# Fitting a helical minibinder to the UPF0122 protein H8S62_02485

An isoleucine sits partway along a helix of the UPF0122 protein H8S62_02485, from Eubacteriales, where tyrosine, valine and leucine side chains of our starting minibinder converge on it. It belongs to a long hydrophobic surface bordered by charged residues.

Target: MKNQAFRMALLFDFYGDMLTDRQKEFFDLYYNEDLSLSEIAENYGITRQGVRDVIVRAEGIMQELEDKTGIIRRFQRMQEQFSDIERAADGILAINSEHSYDSDIETLATEIKDAVSLMKQE

Starting binder, 69 residues: MKRLTFRERYKDLLLKIGRAIGELPSKIGDLGKDDDDVYEEYSEVIDVLIEKFTEPFDELFLEALSDDE

The predicted pose of the binder on its target:
């Protein structure tokens, strides 16, 4: 459930500009503002099913774009590699500390670890 | 200032990682001139960094999308 909401927010962040204004509005209200389908329907004077139909269509459009482009899949694959990247950066720091210390190598490896750590936190 | 979009933050962090990975071979090469074992040890770990950083950009996936050539 939390993972589904996160995935939908990610789709919207990457592909939301490809939606109609109504699709963007309803999707944003439902997934980002946490309004219920009934609350959105009441605000816009349409049926709950009508709101659901707009959101489902928006999800389909974005999923089709992801099926063709794979941008989110590449992002997720990078995230799967973060533990290995972080471990390798630690290996560089260990070698650097055990041999001729170089402050540039320390800085570069630390930049990698810090960036990976931020990306893992999301 | 507003928080960066997920995509903007992701891009910035990836650029930092890529830059650092690109600079490491030169720095390590300078150290390794005096010690082949140290160079070899670094080279092994650098190869892992490069592989893991570039692996998500699957060449087969790009070929599948290249119907337009």
């Amino acid at each position: 459930m939390k993972n589904q909401a996160f995935r939908m927010a990610l789709l919207f962040d990457f592909y939301g500009d490809m939606l109609t204004d109504r699709q963007k509005e309803f999707f944003d209200l439902y997934y980002n503002e946490d309004l219920s389908l009934s609350e959105i329907a009441e605000n816009y004077g349409i049926t709950r099913q009508g709101v659901r139909d707009v959101i489902v269509r928006a999800e389909g459009i974005m999923q089709e774009l992801e099926d063709k482009t794979g941008i989110i899949r590449r992002f997720q694959r990078m995230q799967e590699q973060f533990s290995d990247i972080e471990r390798a950066a630690d290996g560089i720091l260990a070698i650097n500390s055990e041999h001729s210390y170089d402050s540039d190598i320390e800085t570069l490896a630390t930049e990698i670890k810090d960036a990976v750590s931020l990306m893992k936190q999301e | 200032m507003k928080r960066l979009t997920f995509r903007e933050r992701y891009k910035d962090l990836l650029l930092k990682i890529g830059r650092a990975i690109g600079e490491l071979p030169s720095k390590i090469g300078d150290l390794g001139k005096d010690d082949d074992d140290v160079y070899e040890e670094y080279s092994e770990v650098i190869d892992v960094l490069i592989e893991k950083f570039t692996e998500p950009f699957d060449e087969l996936f790009l070929e599948a999308l290249s119907d337009d050539e």

That isoleucine is the target's Ile92. A script chooses replacements in the binder, and each mutant is compared with the parent, meaning the best design so far. All structures and changes in binding come from computation, and none has been checked by experiment.

## Y42Q and V48Y

Binder Tyr42 lies against target Ile92, Ile95 and Ile105 and hydrogen-bonds to Asn96, while binder Val48 grazes target Ala88. Predicted effect on affinity: strongly detrimental. The mutant cannot be placed reliably on the target. Losing the aromatic ring may be responsible, but so may the added bulk at position 48.

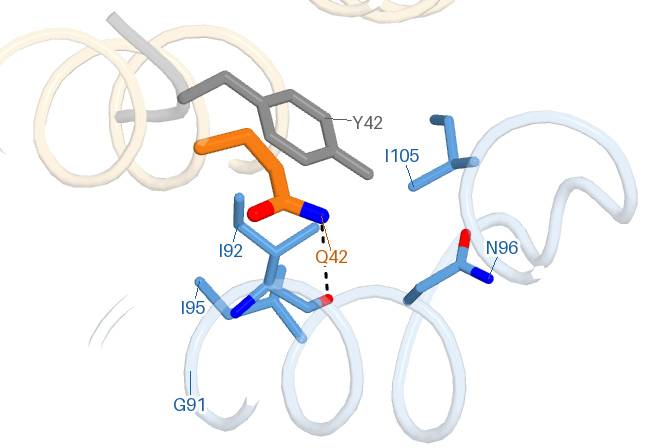
Y42Q beside target Ile92, Ile95, Asn96 and Ile105, with the old side chain gray, the new one orange and target residues blue. Here and below, any dashes link polar atoms that lie close in one sampled model; the discussion ignores those that don't recur across predictions.

## F6R

Binder Phe6 touches target Phe14, Phe75 and Glu122. The computed outcome for F6R, relative to the parent, is a wash. Arginine keeps Phe14, gives up Phe75 and forms salt bridges with target Asp13 and Glu122. Charge pairing seems to offset the lost aromatic contact, and the parent stays.

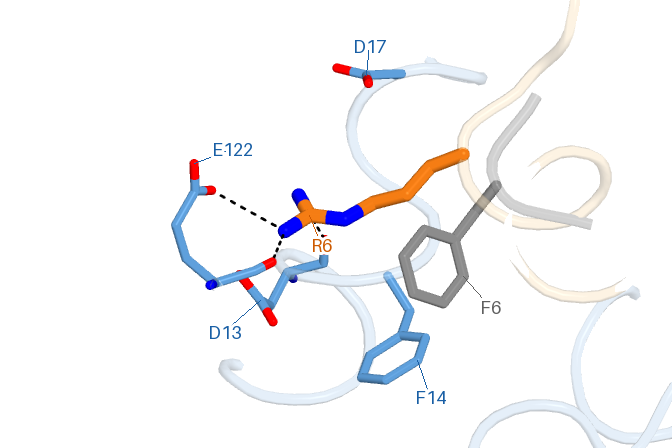
F6R near target Asp13, Phe14 and Glu122, with the old binder laid onto the new pose.

## I21L

Binder Ile21 rests on target Ile112. Introduced into the binder, I21L lowers the predicted affinity. Leucine still reaches Ile112, but binder Leu14 loses target Met78. Moving a side-chain branch may be enough to disturb packing farther along the helix.

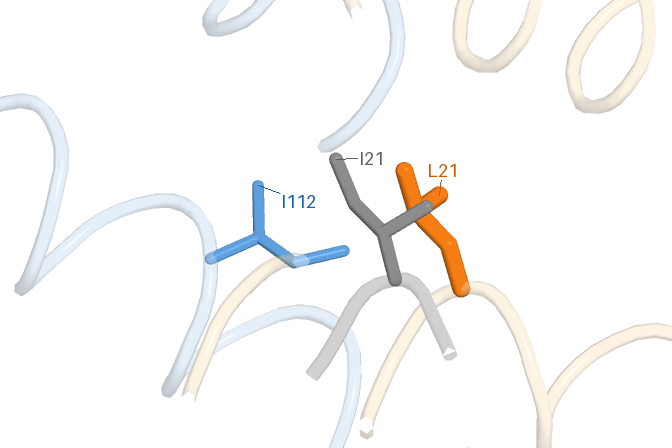
I21L beside target Ile112.

## I46M, E55H and P56W

Binder Ile46 and Glu55 only brush target Ile92 and Gln81, respectively, while the binder's loop residue Pro56 meets target Arg77, Met78 and Gln81. The combination is modelled as unfavorable for binding. Methionine gains firmer contact with Ile92, histidine has no steady partner, and tryptophan lies against target Gln81, Phe82 and Ile85. The loop may fit less well without proline, although that replacement is not isolated here.

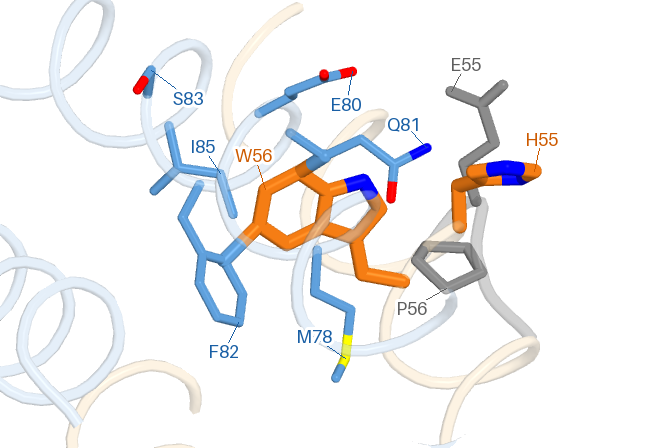
P56W and E55H near target Met78, Gln81, Phe82 and Ile85, with the old binder laid onto the new pose.

## K27A and F53N

Binder Lys27 forms a salt bridge with target Asp104 and touches Ile105; binder Phe53 contacts target Met78. Expected effect on affinity: detrimental. Alanine cannot keep the bridge, and asparagine meets target Ile85 in place of Met78. Either loss could account for the decline.

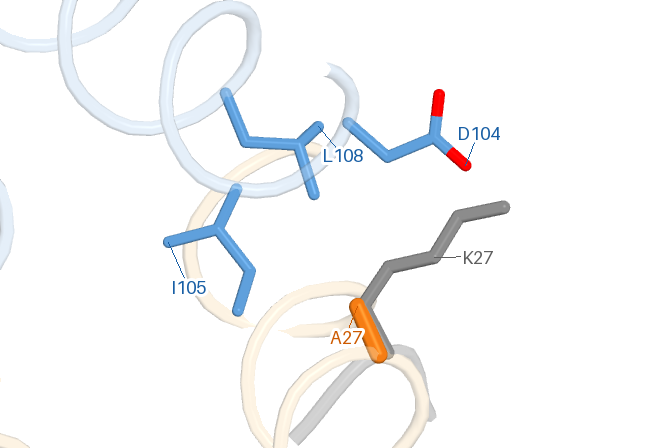
K27A near target Asp104, Ile105 and Leu108.

## L13M, I17Q and Y42F

Binder Leu13 covers target Ala115, Leu118 and Met119, and binder Ile17 shares Ala115. Binder Tyr42 supplies ring contacts and hydrogen bonds around target Asn96. Against the parent, the predicted outcome is a loss. No dependable arrangement emerges to explain it, though a polar glutamine on a hydrophobic face and the missing tyrosine hydroxyl are both plausible costs.

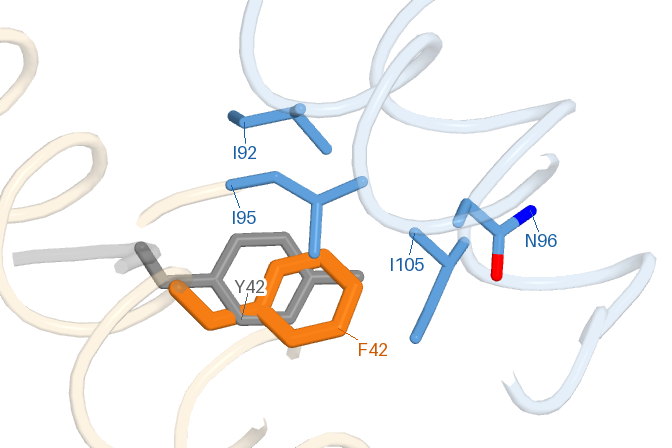
Y42F near target Ile92, Ile95, Asn96 and Ile105.

## L49A

Binder Leu49 nestles among target Ile85, Ala88 and Ile92. With L49A, the computed affinity is severely compromised, and the binder's placement becomes uncertain. Because this is a single replacement, the effect belongs to position 49. Alanine's methyl group probably leaves a cavity where leucine fills the space between helices.

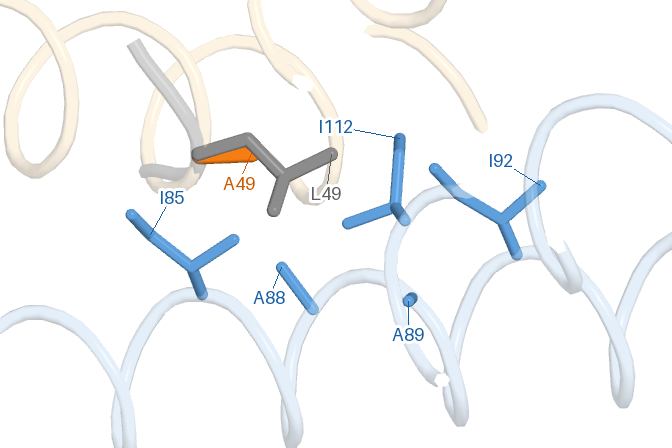
L49A among target Ile85, Ala88 and Ile92.

## S26E, V45N and D68L

Binder Val45 touches target Ala88 and Ile92, whereas binder Ser26 and Asp68 have no lasting target contact. The combination is predicted to be favorable for binding, and it becomes the parent. Asparagine keeps valine's partners and adds target Gly91, while glutamate stays off the interface. Leucine brings the binder's third helix against target Tyr15 and Ile71. That hydrophobic contact is an attractive explanation, but no one replacement can take the credit.

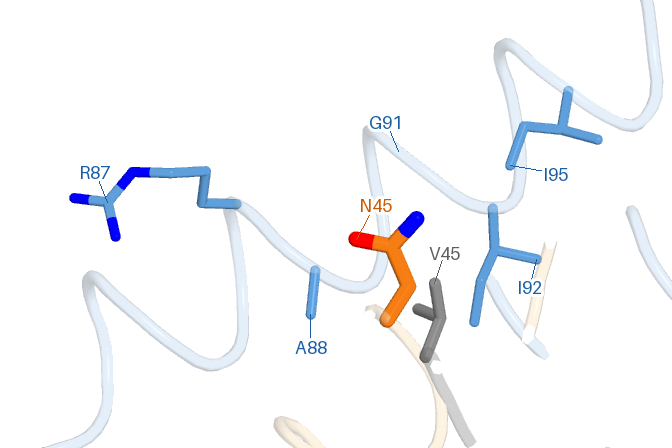
V45N near target Ala88, Gly91 and Ile92.

## A20L, L49V and K52E

Binder Ala20 faces target Leu108 and Ile112, binder Leu49 sits between target Ile85 and Ile92, and binder Lys52 pairs with target Asp84. Modelled effect on affinity: strongly detrimental. Without a trustworthy structure, we can only suggest causes: crowding at position 20, underfilling at 49, or repulsion between the new glutamate and Asp84.

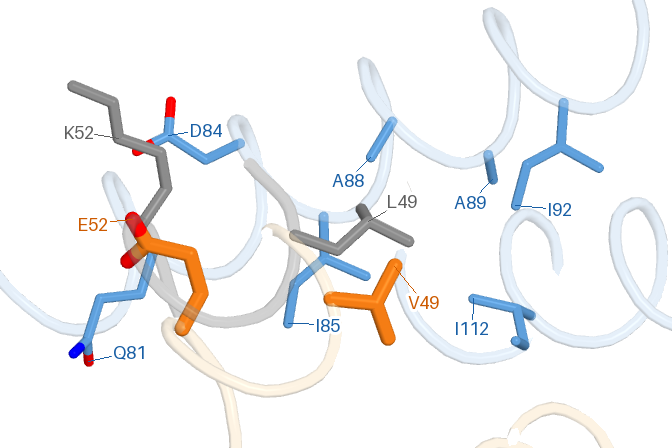
K52E and L49V near target Asp84, Ile85, Ala88 and Ile92.

## E41R

Binder Glu41 touches target Ile95 and hydrogen-bonds to His99. Compared with the parent, E41R is predicted to make little difference, and it is not kept. Arginine stays against His99 without the hydrogen bond or the Ile95 contact, which suggests that neither is essential.

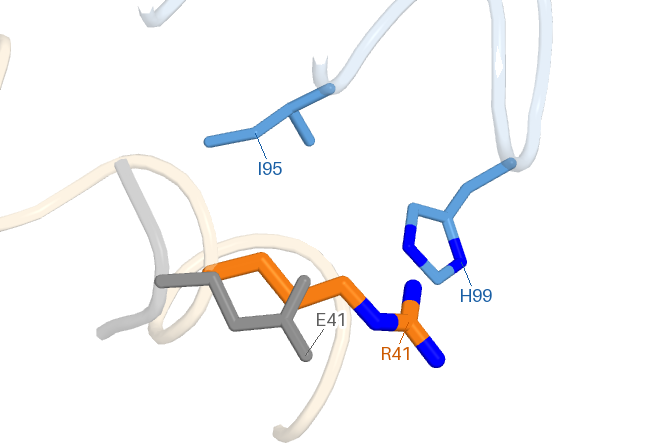
E41R beside target Ile95 and His99.

## F6R and S66E

In this parent, binder Phe6 contacts target Asp13, Phe14 and Phe75, while binder Ser66 has no steady partner. Together, the replacements improve the predicted affinity, and both are carried forward. The new arginine pairs with Asp13 and hydrogen-bonds to the backbone of target Glu122, which also gains a salt bridge with binder Arg9. F6R alone is neutral in the starting design, so the gain may depend on S66E or on the changed parent. Glu66 makes no stable target contact that would explain it.

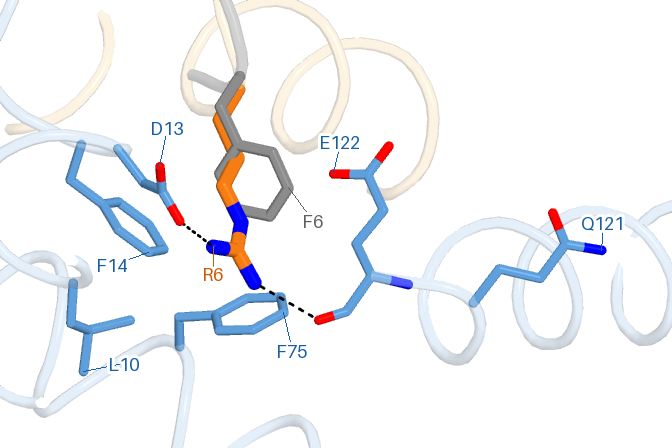
F6R near target Asp13, Phe14, Phe75 and Glu122.

## L24Y and F57M

Binder Leu24 lies against target Ile105 and Leu108, and binder Phe57 against target Met78. The pair is computed to be unfavorable for binding. Tyrosine adds hydrogen bonds to the target backbone and methionine reaches target Phe82, but the binder shifts, and its Arg6 loses target Phe14 and the Asp13 salt bridge. Local gains apparently come at the expense of the overall fit.

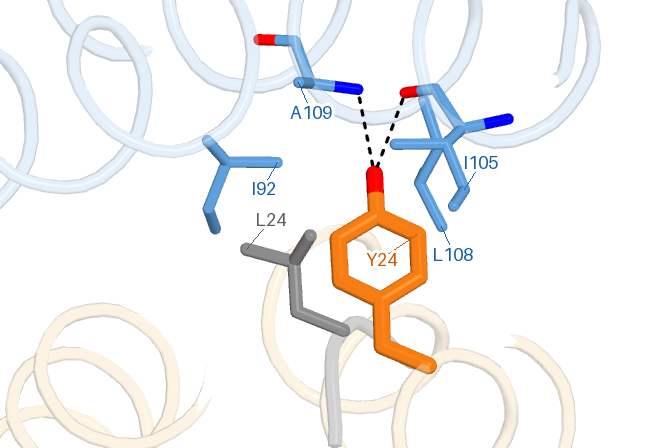
L24Y near target Ile92, Ile105, Leu108 and Ala109, with the old binder laid onto the new pose.

## P56F

Binder Pro56 sits against target Arg77, Met78 and Gln81. Predicted effect of P56F on affinity: detrimental. Phenylalanine contacts target Met78 and Phe82, and binder Arg6 again loses target Phe14 and the Asp13 bridge. Both aromatic residues tried here abandon Arg77, so proline's compactness or rigidity probably helps seat the loop.

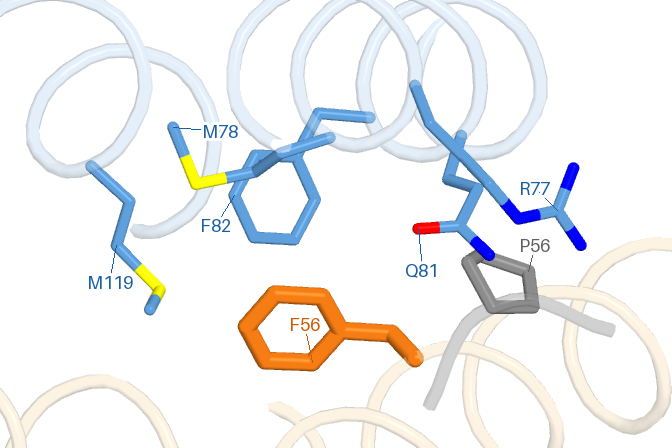
P56F near target Arg77, Met78, Gln81 and Phe82.

## Y10L

Binder Tyr10 touches target Phe14, Phe75, Met119 and Glu122. The modelled outcome for Y10L, relative to the parent, is a gain, and this mutant becomes the parent. Leucine keeps the hydrophobic partners and lets go of Glu122, while binder Arg7 gains target Ile71. This largely nonpolar pocket may suit a smaller side chain with no hydroxyl to accommodate.

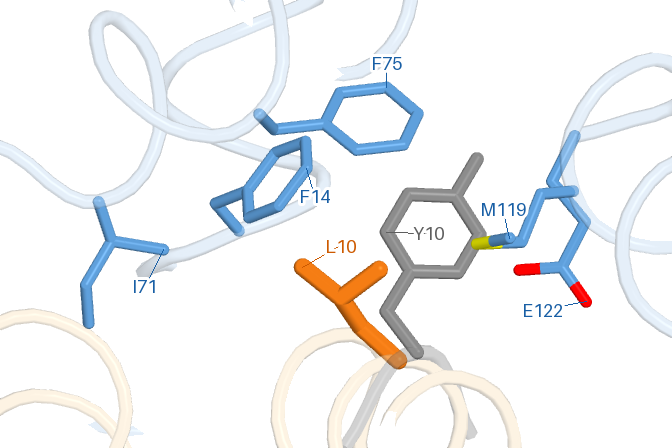
Y10L among target Phe14, Phe75, Met119 and Glu122.

## R6K, Y42H and F53Y

Binder Arg6 bridges target Asp13 and Glu122, binder Tyr42 hydrogen-bonds to the backbone of target Asn96, and binder Phe53 contacts target Met78 and Ile85. With these replacements, the expected affinity is compromised. Lysine keeps the salt bridge only to Asp13, histidine lacks the Asn96 hydrogen bond, and the new tyrosine merely skims its partners. Several small losses may be adding up.

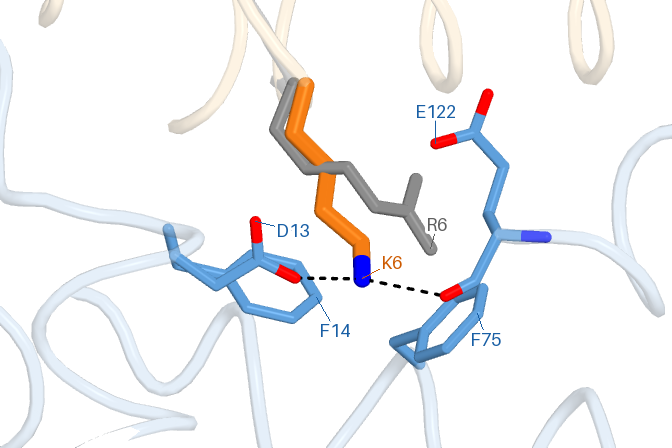
R6K near target Asp13, Phe14 and Glu122.

## R7E and E23M

Binder Arg7 pairs with target Asp17, hydrogen-bonds to the Phe14 backbone and lies along Tyr15 and Ile71. Binder Glu23 touches target Leu108. The two replacements are predicted to be highly unfavorable for binding. Methionine retains Leu108, but glutamate at position 7 holds none of arginine's partners. Charge reversal near Asp17 is the likelier cause, though it is not tested alone.

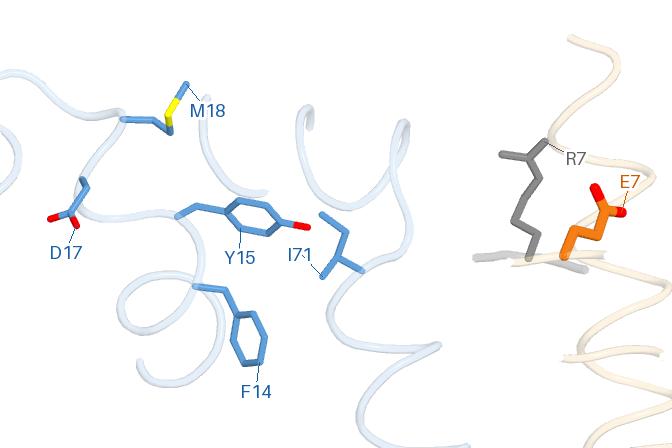
R7E near target Phe14, Tyr15, Asp17 and Ile71.

## R7K and K27W

Binder Arg7 and Lys27 form salt bridges with target Asp17 and Asp104, respectively. Computed effect on affinity: strongly detrimental. Lysine at position 7 touches only target Phe14, and tryptophan lies against target Asp104 and Leu108, so both bridges are gone. Positive charge alone may not substitute for arginine's broad guanidinium group, but K27W could share the blame.

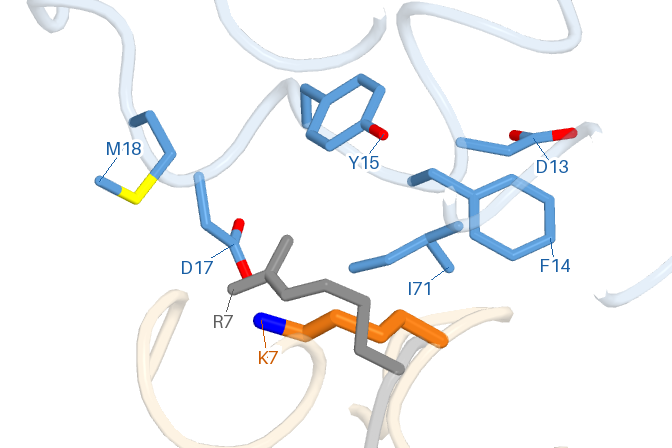
R7K near target Phe14, Tyr15, Asp17 and Ile71.

## L13E and F57Y

Binder Leu13 contacts target Ala115, Leu118 and Met119, and binder Phe57 contacts target Met78. Set against the parent, the predicted outcome is a loss. Both new side chains keep those neighbors, although binder Tyr42 loses its hydrogen bond to target Asn96. A likely cost is stripping water from glutamate's charge as it meets a hydrophobic patch.

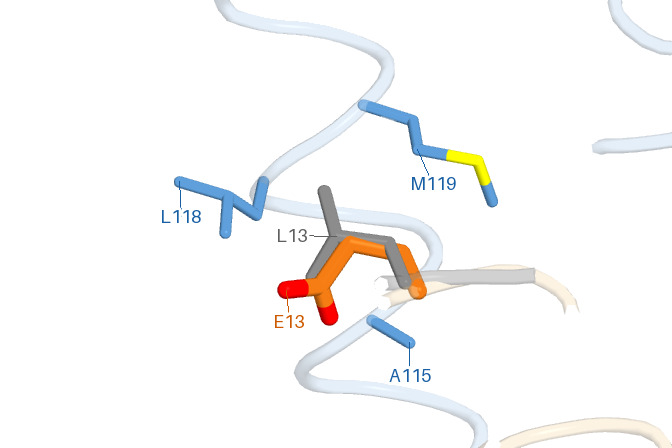
L13E beside target Ala115, Leu118 and Met119.

## The final design

The best design is the parent established by Y10L. It carries F6R, Y10L, S26E, V45N, S66E and D68L, and is predicted to bind far better than the start, with a confidently modelled interface.

Final binder: MKRLTRRERLKDLLLKIGRAIGELPEKIGDLGKDDDDVYEEYSENIDVLIEKFTEPFDELFLEALEDLE

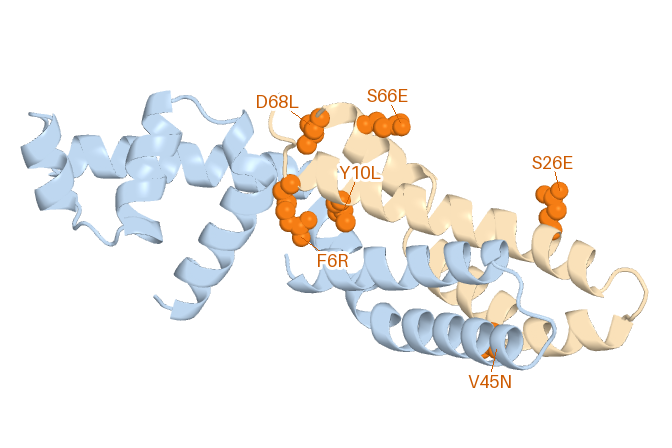
The final complex, with the target pale blue, the binder pale orange and side chains that differ from the start as orange spheres.

## What this target wants from a binder

The predictions favor a closely fitted hydrophobic face. Single replacements give the clearest evidence: leucine at binder position 49 against target Ile85, Ala88 and Ile92; leucine at 10 against target Phe14, Phe75 and Met119; isoleucine at 21 against target Ile112; and proline in the loop at 56. Combined replacements suggest, less firmly, keeping binder Leu13, Ile17, Leu24, Phe53 and Leu68, along with Tyr42 and its hydrogen bond to target Asn96.

Around that face, the models favor positive side chains opposite the target's acids: binder Arg6 for target Asp13 and Glu122, Arg7 for target Asp17, Lys27 for target Asp104, and Lys52 for target Asp84. Binder position 41 appears to accept either charge.

The predictions argue against shrinking position 49 or placing an aromatic ring at 56. More tentatively, they disfavor extra bulk at 20 and 24, and acidic side chains at 7, 13 and 52.